# Recognition of a peroxiredoxin by a helical minibinder

The target, a thioredoxin-dependent peroxiredoxin from Isosphaeraceae: MTRSIGRALVAAGLALAFALPASAQDEMPKVGDQAPEFTMTGSDGKDYSLSDFKGEKAVVLAWFPKAFTGGCTKQCTAYAQQGDLLKDLNVAYFTASTDTVEDNTKFAESVGADYPILSDPGGEVAKKYGVMMPDRPLAKRVTFYIDKEGIVRGIDTMIVTEDAGAETAEMLKELGLTE

The starting binder, 73 residues long: SDEGLSPEDRRILRLMERHYLRQGPYPGLSPEYFRRKMRRFLRQMRREGADFSGVTTEEDIRRALERYRREPI

Here is the predicted structure of the unmutated complex.
Amino acid sequence: MTRSIGRALVAAGLALAFALPASAQDEMPKVGDQAPEFTMTGSDGKDYSLSDFKGEKAVVLAWFPKAFTGGCTKQCTAYAQQGDLLKDLNVAYFTASTDTVEDNTKFAESVGADYPILSDPGGEVAKKYGVMMPDRPLAKRVTFYIDKEGIVRGIDTMIVTEDAGAETAEMLKELGLTE
Amino acid sequence: SDEGLSPEDRRILRLMERHYLRQGPYPGLSPEYFRRKMRRFLRQMRREGADFSGVTTEEDIRRALERYRREPI
Repeated sequence: MTRSIGRALVAAGLALAFALPASAQDEMPKVGDQAPEFTMTGSDGKDYSLSDFKGEKAVVLAWFPKAFTGGCTKQCTAYAQQGDLLKDLNVAYFTASTDTVEDNTKFAESVGADYPILSDPGGEVAKKYGVMMPDRPLAKRVTFYIDKEGIVRGIDTMIVTEDAGAETAEMLKELGLTE
Repeated sequence: SDEGLSPEDRRILRLMERHYLRQGPYPGLSPEYFRRKMRRFLRQMRREGADFSGVTTEEDIRRALERYRREPI
């Protein structure tokens, strides 16, 4: 009885791991999919929804793991320092993390951000974008490029943090999302 | 360019390219732009101490990339 249960428990353990619903909800959108809707509070105290930009602007949503860490500081600083490359493009761009609004407000000040850093403290939006790390309450460093119709046009998982603003401008050109 | 790359880095880039082509490329990107992105990203990973020893297959590179992306802290 215990030996059969032990063998079934190993198989049941594997089945239980495969039955966890998180895998279906954690799947990253693909290029061509409708981008998941969101509403997140920015470092400027305003709420931002993806639907605010429909028909008006392409949207860049750049996830990062955690405020006040090395790569995240480089990435968010790059968007501030290289913002002139994006100003003449018809784009709304944001960085986002699972940090609180309070922490991201302090972070935006520390890196000189002149763009909103969006907060997802429950990870609800990050889960919809499939960017949650599997064993930590942090988002992966992934940037989504979303057109005016709300369609995912690009997904960048190869972020060079210290050059992120310039890379975003180049990607927007490559994707035809500059107007 | 490939002209400054060690033989190991050229091999790693070839594995990365095959990995991303299997996943479906970034639609709409030119092949030249895509390869430039991979080179820049590899250079960053090397500067940050990423270790690719023992990486010989596309699955090995996939796991190495995932590990690199999970360890920002």

The site centred on the target's I155–E162 segment, a strand running into a loop, beside a helix bearing E167, E170, M171 and E174. Binder residues Y20, Y26, F34, K37, M38 and F41 surrounded target M158. All structures and binding effects here were computed, and none was measured.

Each variant was compared with the reference, the best design up to that point. Mutations are always in the binder, and residues numbered 74 or higher always belong to the target.

## Helix 2 and the loop before it

At first look, L29K/F34V/Q44K seemed to hurt predicted binding. Lysine gave up the nonpolar contacts of L29 with M171 and L175, the smaller valine no longer reached M158, and K44 lost the glutamine's hydrogen bonds to I159 and T161. Any of these losses could have contributed.

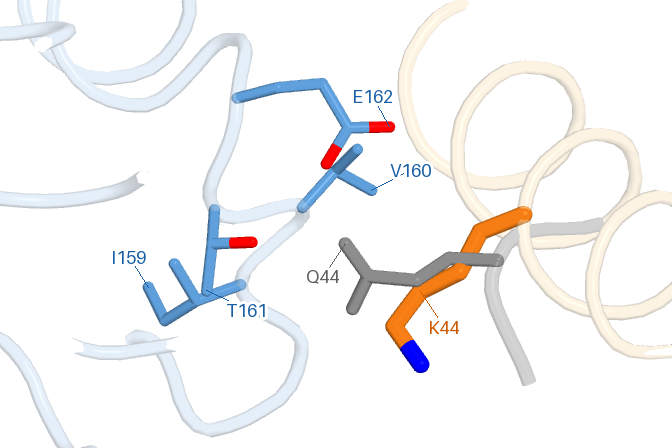
Q44K beside target I159–E162, with the old side chain gray, the new one orange and target residues blue. In every panel, a dashed line is a polar contact in that particular model; the description keeps to bonds found in a majority of the models.

When R40N/Q44D/R70K was introduced, the modelled complex was about as tight as before. N40 lost the salt bridge to E170, and D44 lost its hydrogen bonds and sat near the like-charged E162, while K70 kept the arginine's contacts. A new salt bridge from binder E48 to K74 may have compensated.

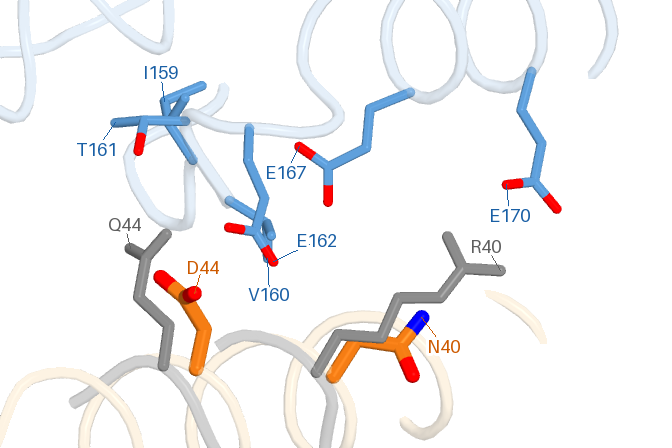
Q44D and R40N with target I159–E162, E167 and E170.

Under Y26R/P27F/Q44L, predicted affinity went down. The tyrosine had lain against I155, D156 and M158 and hydrogen-bonded to T157, whereas arginine only grazed the target. L44 could not make the glutamine's hydrogen bonds, and a new backbone pairing between F27 and I155 was apparently not enough to make up the losses.

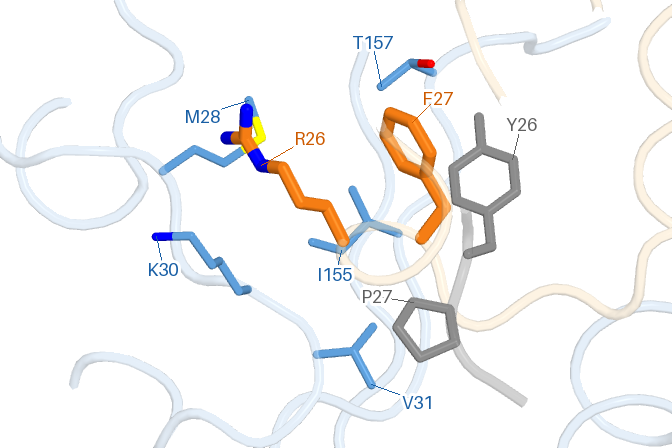
Y26R and P27F with target V31, I155 and T157, the old binder laid onto the new pose.

The Y20L/K37E/M38L variant was predicted to bind far less strongly than the reference, and no reliable complex emerged. All three original residues had touched M158, and K37 also formed salt bridges with D156 and E167. Glutamate would probably be repelled there, although its effect was not isolated.

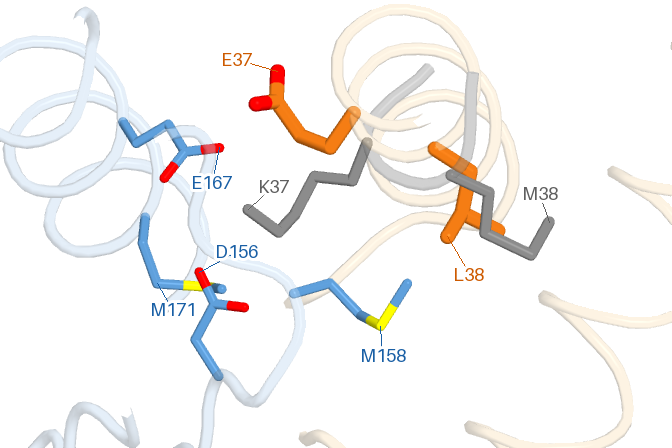
K37E and M38L with target D156, M158, E167 and M171.

## Around M158 and along the rim

Y20W/Y26F/Y33M appeared to hurt modelled binding. W20 still met M158, but F26, lacking the hydroxyl, lost the hydrogen bonds to T157 and made only glancing contact. M33 kept E170 and E174 but lost M171, so the fit may have loosened on both sides of the site.

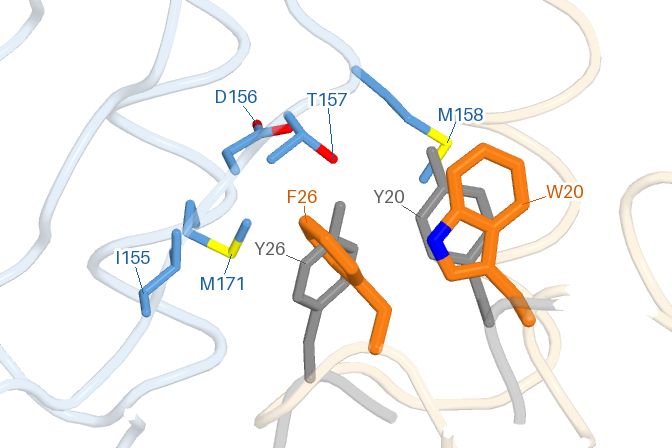
Y26F and Y20W with target I155–M158 and M171.

With Q44S/E48R/R69E, the predicted complex was essentially no different in strength. S44 kept only the V160 contact, R48 brushed I159, and E69 in helix 3 lost the arginine's hydrogen bonds to T157. These polar bonds seemed dispensable, or were offset by a new salt bridge from binder R70 to D135.

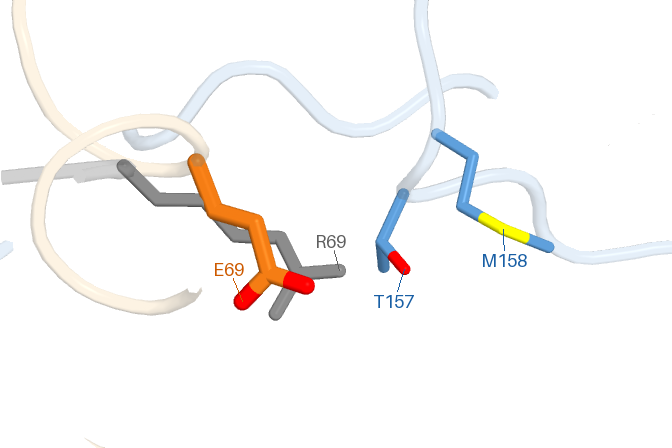
R69E beside target T157 and M158.

Under L29V/M38I/E48D, computed affinity held steady. The shorter V29 touched E174 but no longer M171 or L175, I38 took over the methionine's contact with M158, and position 48 stayed clear of the target. Modest aliphatic changes were evidently tolerated here.

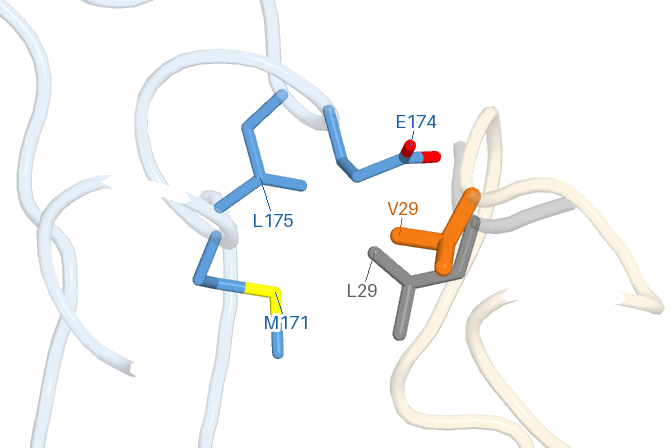
L29V with target M171, E174 and L175.

The Y20F/P25H/G28N variant was predicted to bind more strongly and became the reference. P25 had made no lasting contact, whereas H25 rested against I155 and paired with its backbone. Unlike proline, histidine has a backbone NH to offer a strand, a plausible but unisolated source of the gain. F20 kept the M158 contact, N28 only skimmed E174, and binder Y26 gained a hydrogen bond to the M158 backbone.

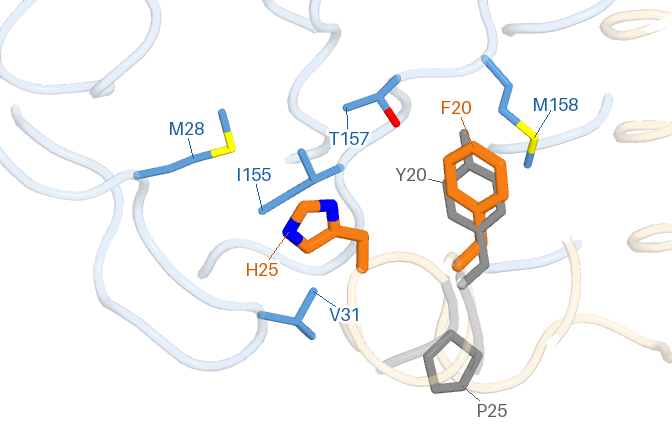
P25H and Y20F with target V31, I155, T157 and M158, the old binder laid onto the new pose.

## The I155 strand and the acidic helix

Y33L/R40V/R47L looked neutral for predicted binding. L33 lost M171 but still lay against E170 and E174. V40 traded salt bridges with D163 and E167 for contact with V160, and L47 gave up a faint touch on E162. Exposed salt bridges often contribute little, and binder R36 regained one with E170.

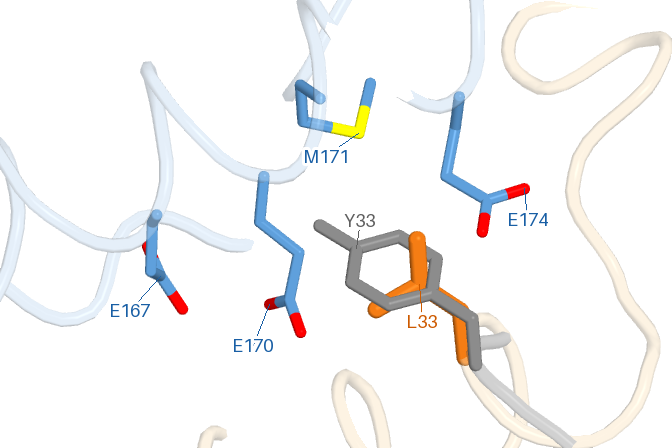
Y33L with target E167, E170, M171 and E174.

When H25W/R40I/F41T was introduced, the modelled complex was far weaker. W25 touched I155 and T157 but lost the backbone pairing, I40 lost the arginine's salt bridges, and the small, polar T41 kept M158 but not I159. Binder Y26 also lost its hold on M158 and a hydrogen bond to T157. Since valine at 40 had been tolerated, positions 25 and 41 were the likelier causes.

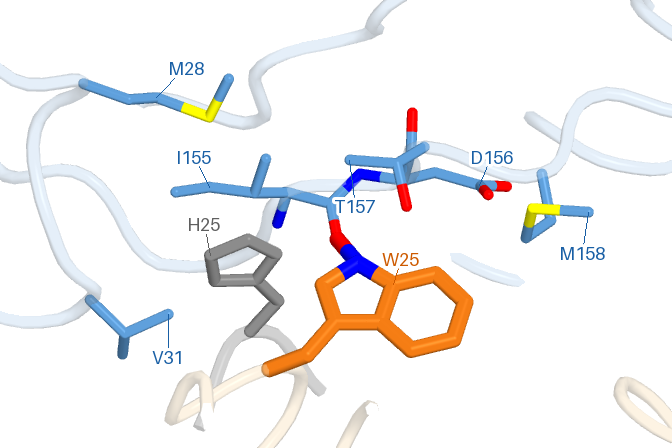
H25W with target V31 and I155–M158.

Under F20I/R40L/E71Q, predicted affinity stayed level. I20 still met M158, suggesting that a ring was not essential there. L40 lost the salt bridges to D163 and E167, and Q71 lost both a salt bridge to R141 and a backbone hydrogen bond to R136, with no evident net cost.

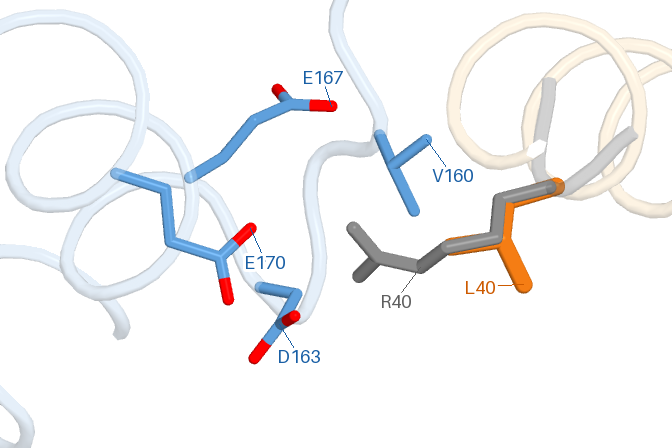
R40L with target V160, D163, E167 and E170.

The G24F/L29F/F41Y variant was computed to bind less strongly than the reference. F24 gained contact with I155, while F29 and Y41 kept their predecessors' partners. However, binder H25 lost its backbone pairing with I155, and Y26 lost contact with D156 and a hydrogen bond to T157. The added bulk may have displaced the loop.

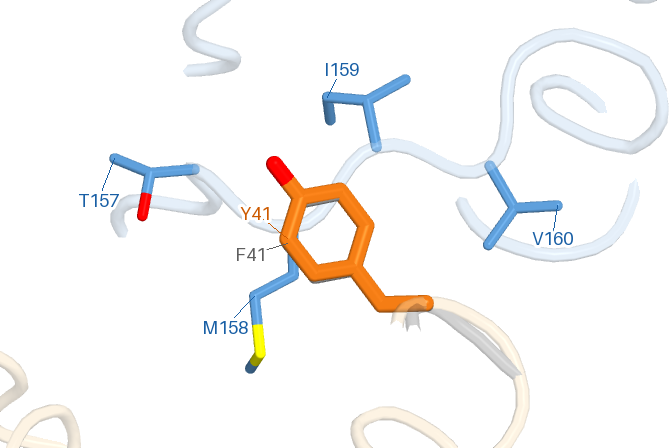
F41Y beside target T157–V160.

G24M/K37V/F41V seemed to hurt predicted binding severely, leaving no dependable model of the complex. The mutations removed a flexible loop glycine, the lysine's bonds to D156, M158 and E167, and the ring covering M158 and I159. Two short valines may have left M158 poorly enclosed, but no contacts were available to confirm this.

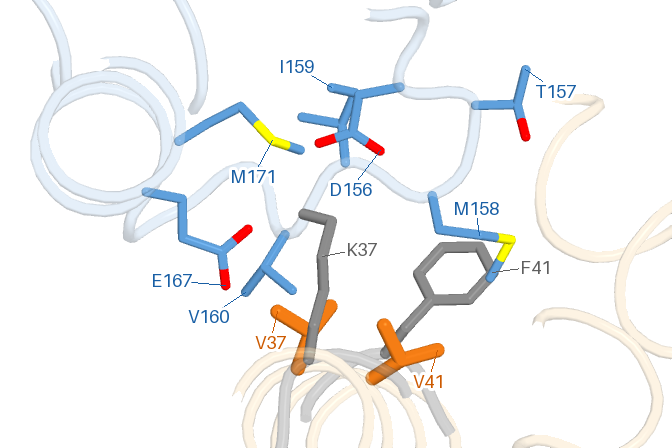
K37V and F41V with target D156–V160, E167 and M171.

When P27S/K37L/P72N was introduced, the predicted complex was tighter, and this variant became the reference. S27 lost the proline's contact with target V31, and N72 only grazed R141. L37 kept the M158 contact without the lysine's salt bridges, so positive charge was not required, and leucine may suit this nonpolar neighbour better than glutamate or the shorter valine. The binder lost the H25 backbone pairing but gained hydrogen bonds from Q23 to T157, N28 to the R153 backbone and Y33 to the M171 backbone. No single mutation could be credited.

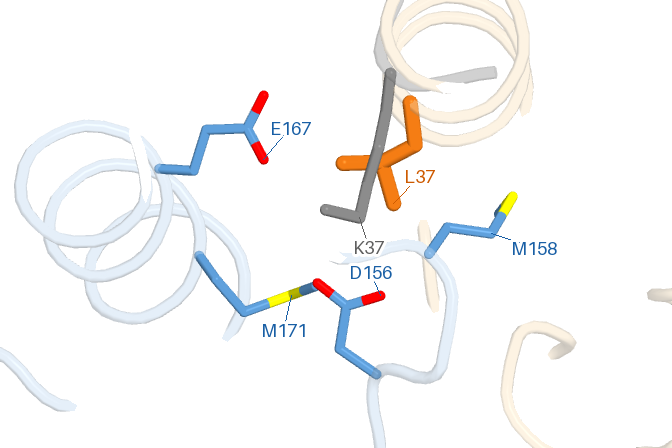
K37L with target D156, M158, E167 and M171.

## Outer charges and aromatic contacts

Under Q44K/R47A/E48D, modelled affinity was about unchanged. A47 and D48 lost salt bridges to E162 and K74, respectively. K44 gave up the glutamine's bonds to the target backbone but still bonded to T161 and picked up E162, despite lying near the like-charged K74. One charge pair may have partly replaced the others.

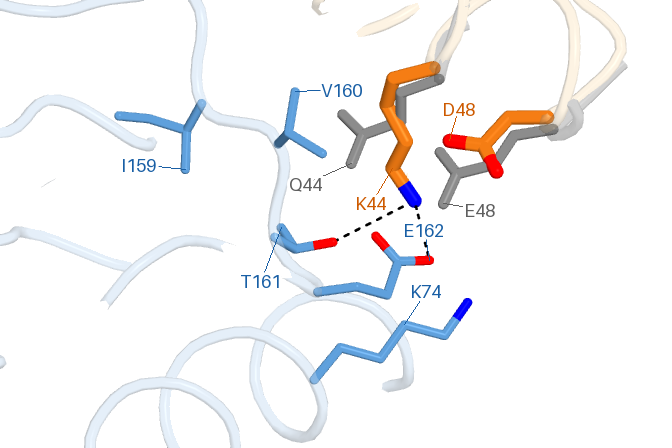
Q44K and E48D with target K74 and I159–E162.

The Y26F/E48F/I73L variant was predicted to bind about as strongly as the reference. F26 lost the tyrosine's hydrogen bonds but this time stayed against D156, T157 and M158, suggesting that a seated ring mattered more than its hydroxyl. F48 replaced the K74 salt bridge with packing, and the terminal L73 preserved the contacts with target P65, T69, G71, C72 and R141.

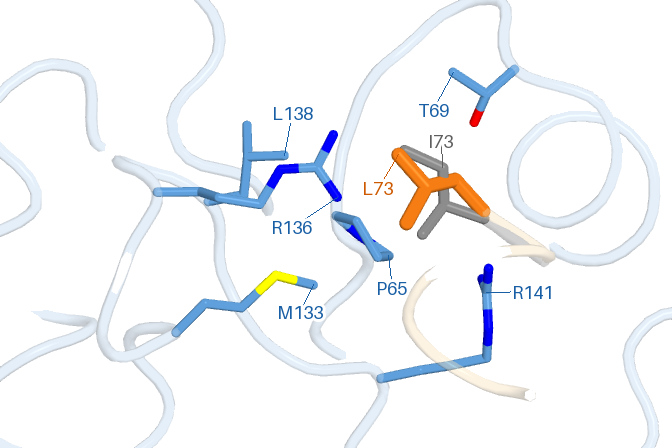
I73L with target P65, T69, M133, R136, L138 and R141.

F20Y/Y33R/F41I appeared to hurt predicted binding. Y20 still met M158, and I41 kept M158 and I159 while adding V160. R33 formed salt bridges with E167 and E174 but lost the tyrosine's packing and hydrogen bond with M171. The new charge pairs may have been a poor exchange for aromatic surface, though the contacts did not settle the cause.

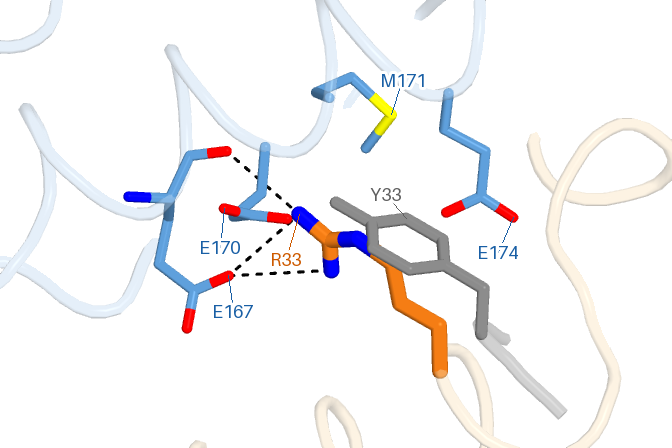
Y33R with target E167, E170, M171 and E174.

With F20G/Y26N/S30Y, the modelled complex was far weaker. Neither G20 nor N26 held any lasting contact, which took two rings off M158 and removed the tyrosine's hydrogen bonds to D156–M158. Y30 kept the backbone bond to E174 but lost the serine's side-chain bond. Uncovering M158 was the likeliest explanation.

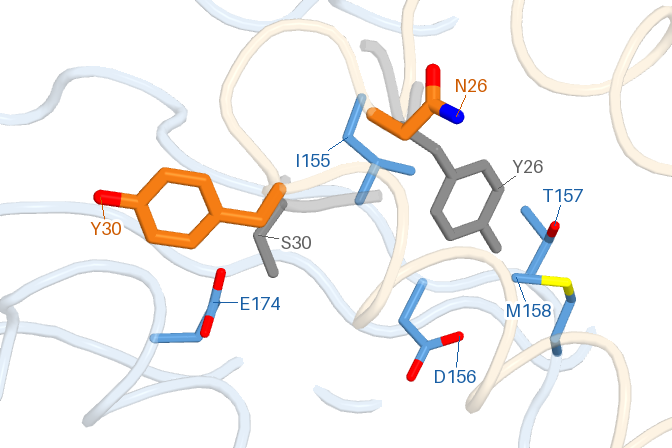
Y26N and S30Y with target I155–M158 and E174.

## The whole interface

The best design carried Y20F/P25H/P27S/G28N/K37L/P72N. It was predicted, with a confidently modelled interface, to bind far better than the starting binder.

Its sequence: SDEGLSPEDRRILRLMERHFLRQGHYSNLSPEYFRRLMRRFLRQMRREGADFSGVTTEEDIRRALERYRRENI

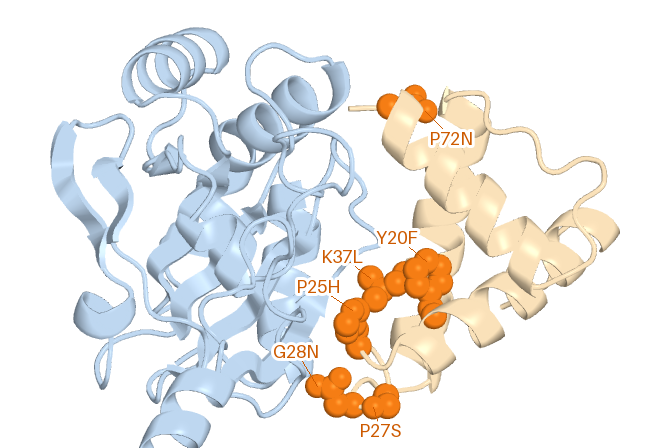
The final complex, with the target pale blue, the binder pale orange and side chains that differ from the start as orange spheres.

Mutations always came in groups, so preferences at single positions remain inferences. The predictions favored a nonpolar enclosure for target M158, built from binder F20, Y26, F34, L37, M38 and F41. Isoleucine was tolerated at 20 and 38, and phenylalanine at 26 when its ring stayed seated. Leucine at 37 belonged to the best design, while every variant that replaced F41 fared worse.

Around this core, the predictions favored H25 against I155, polar Q23 and N28 reaching T157 and R153, an aliphatic residue at 29, S30 bonded to E174, and tyrosine or leucine at 33 against the acidic helix. Binder positions 40, 44, 47, 48 and 69 could lose their polar contacts with little predicted change.

The changes to avoid were those seen only in variants predicted to be weaker: bulk at 24, tryptophan at 25, arginine or asparagine at 26, positive charge at 29 or 33, glutamate or valine at 37, and small side chains at 20, 34 or 41.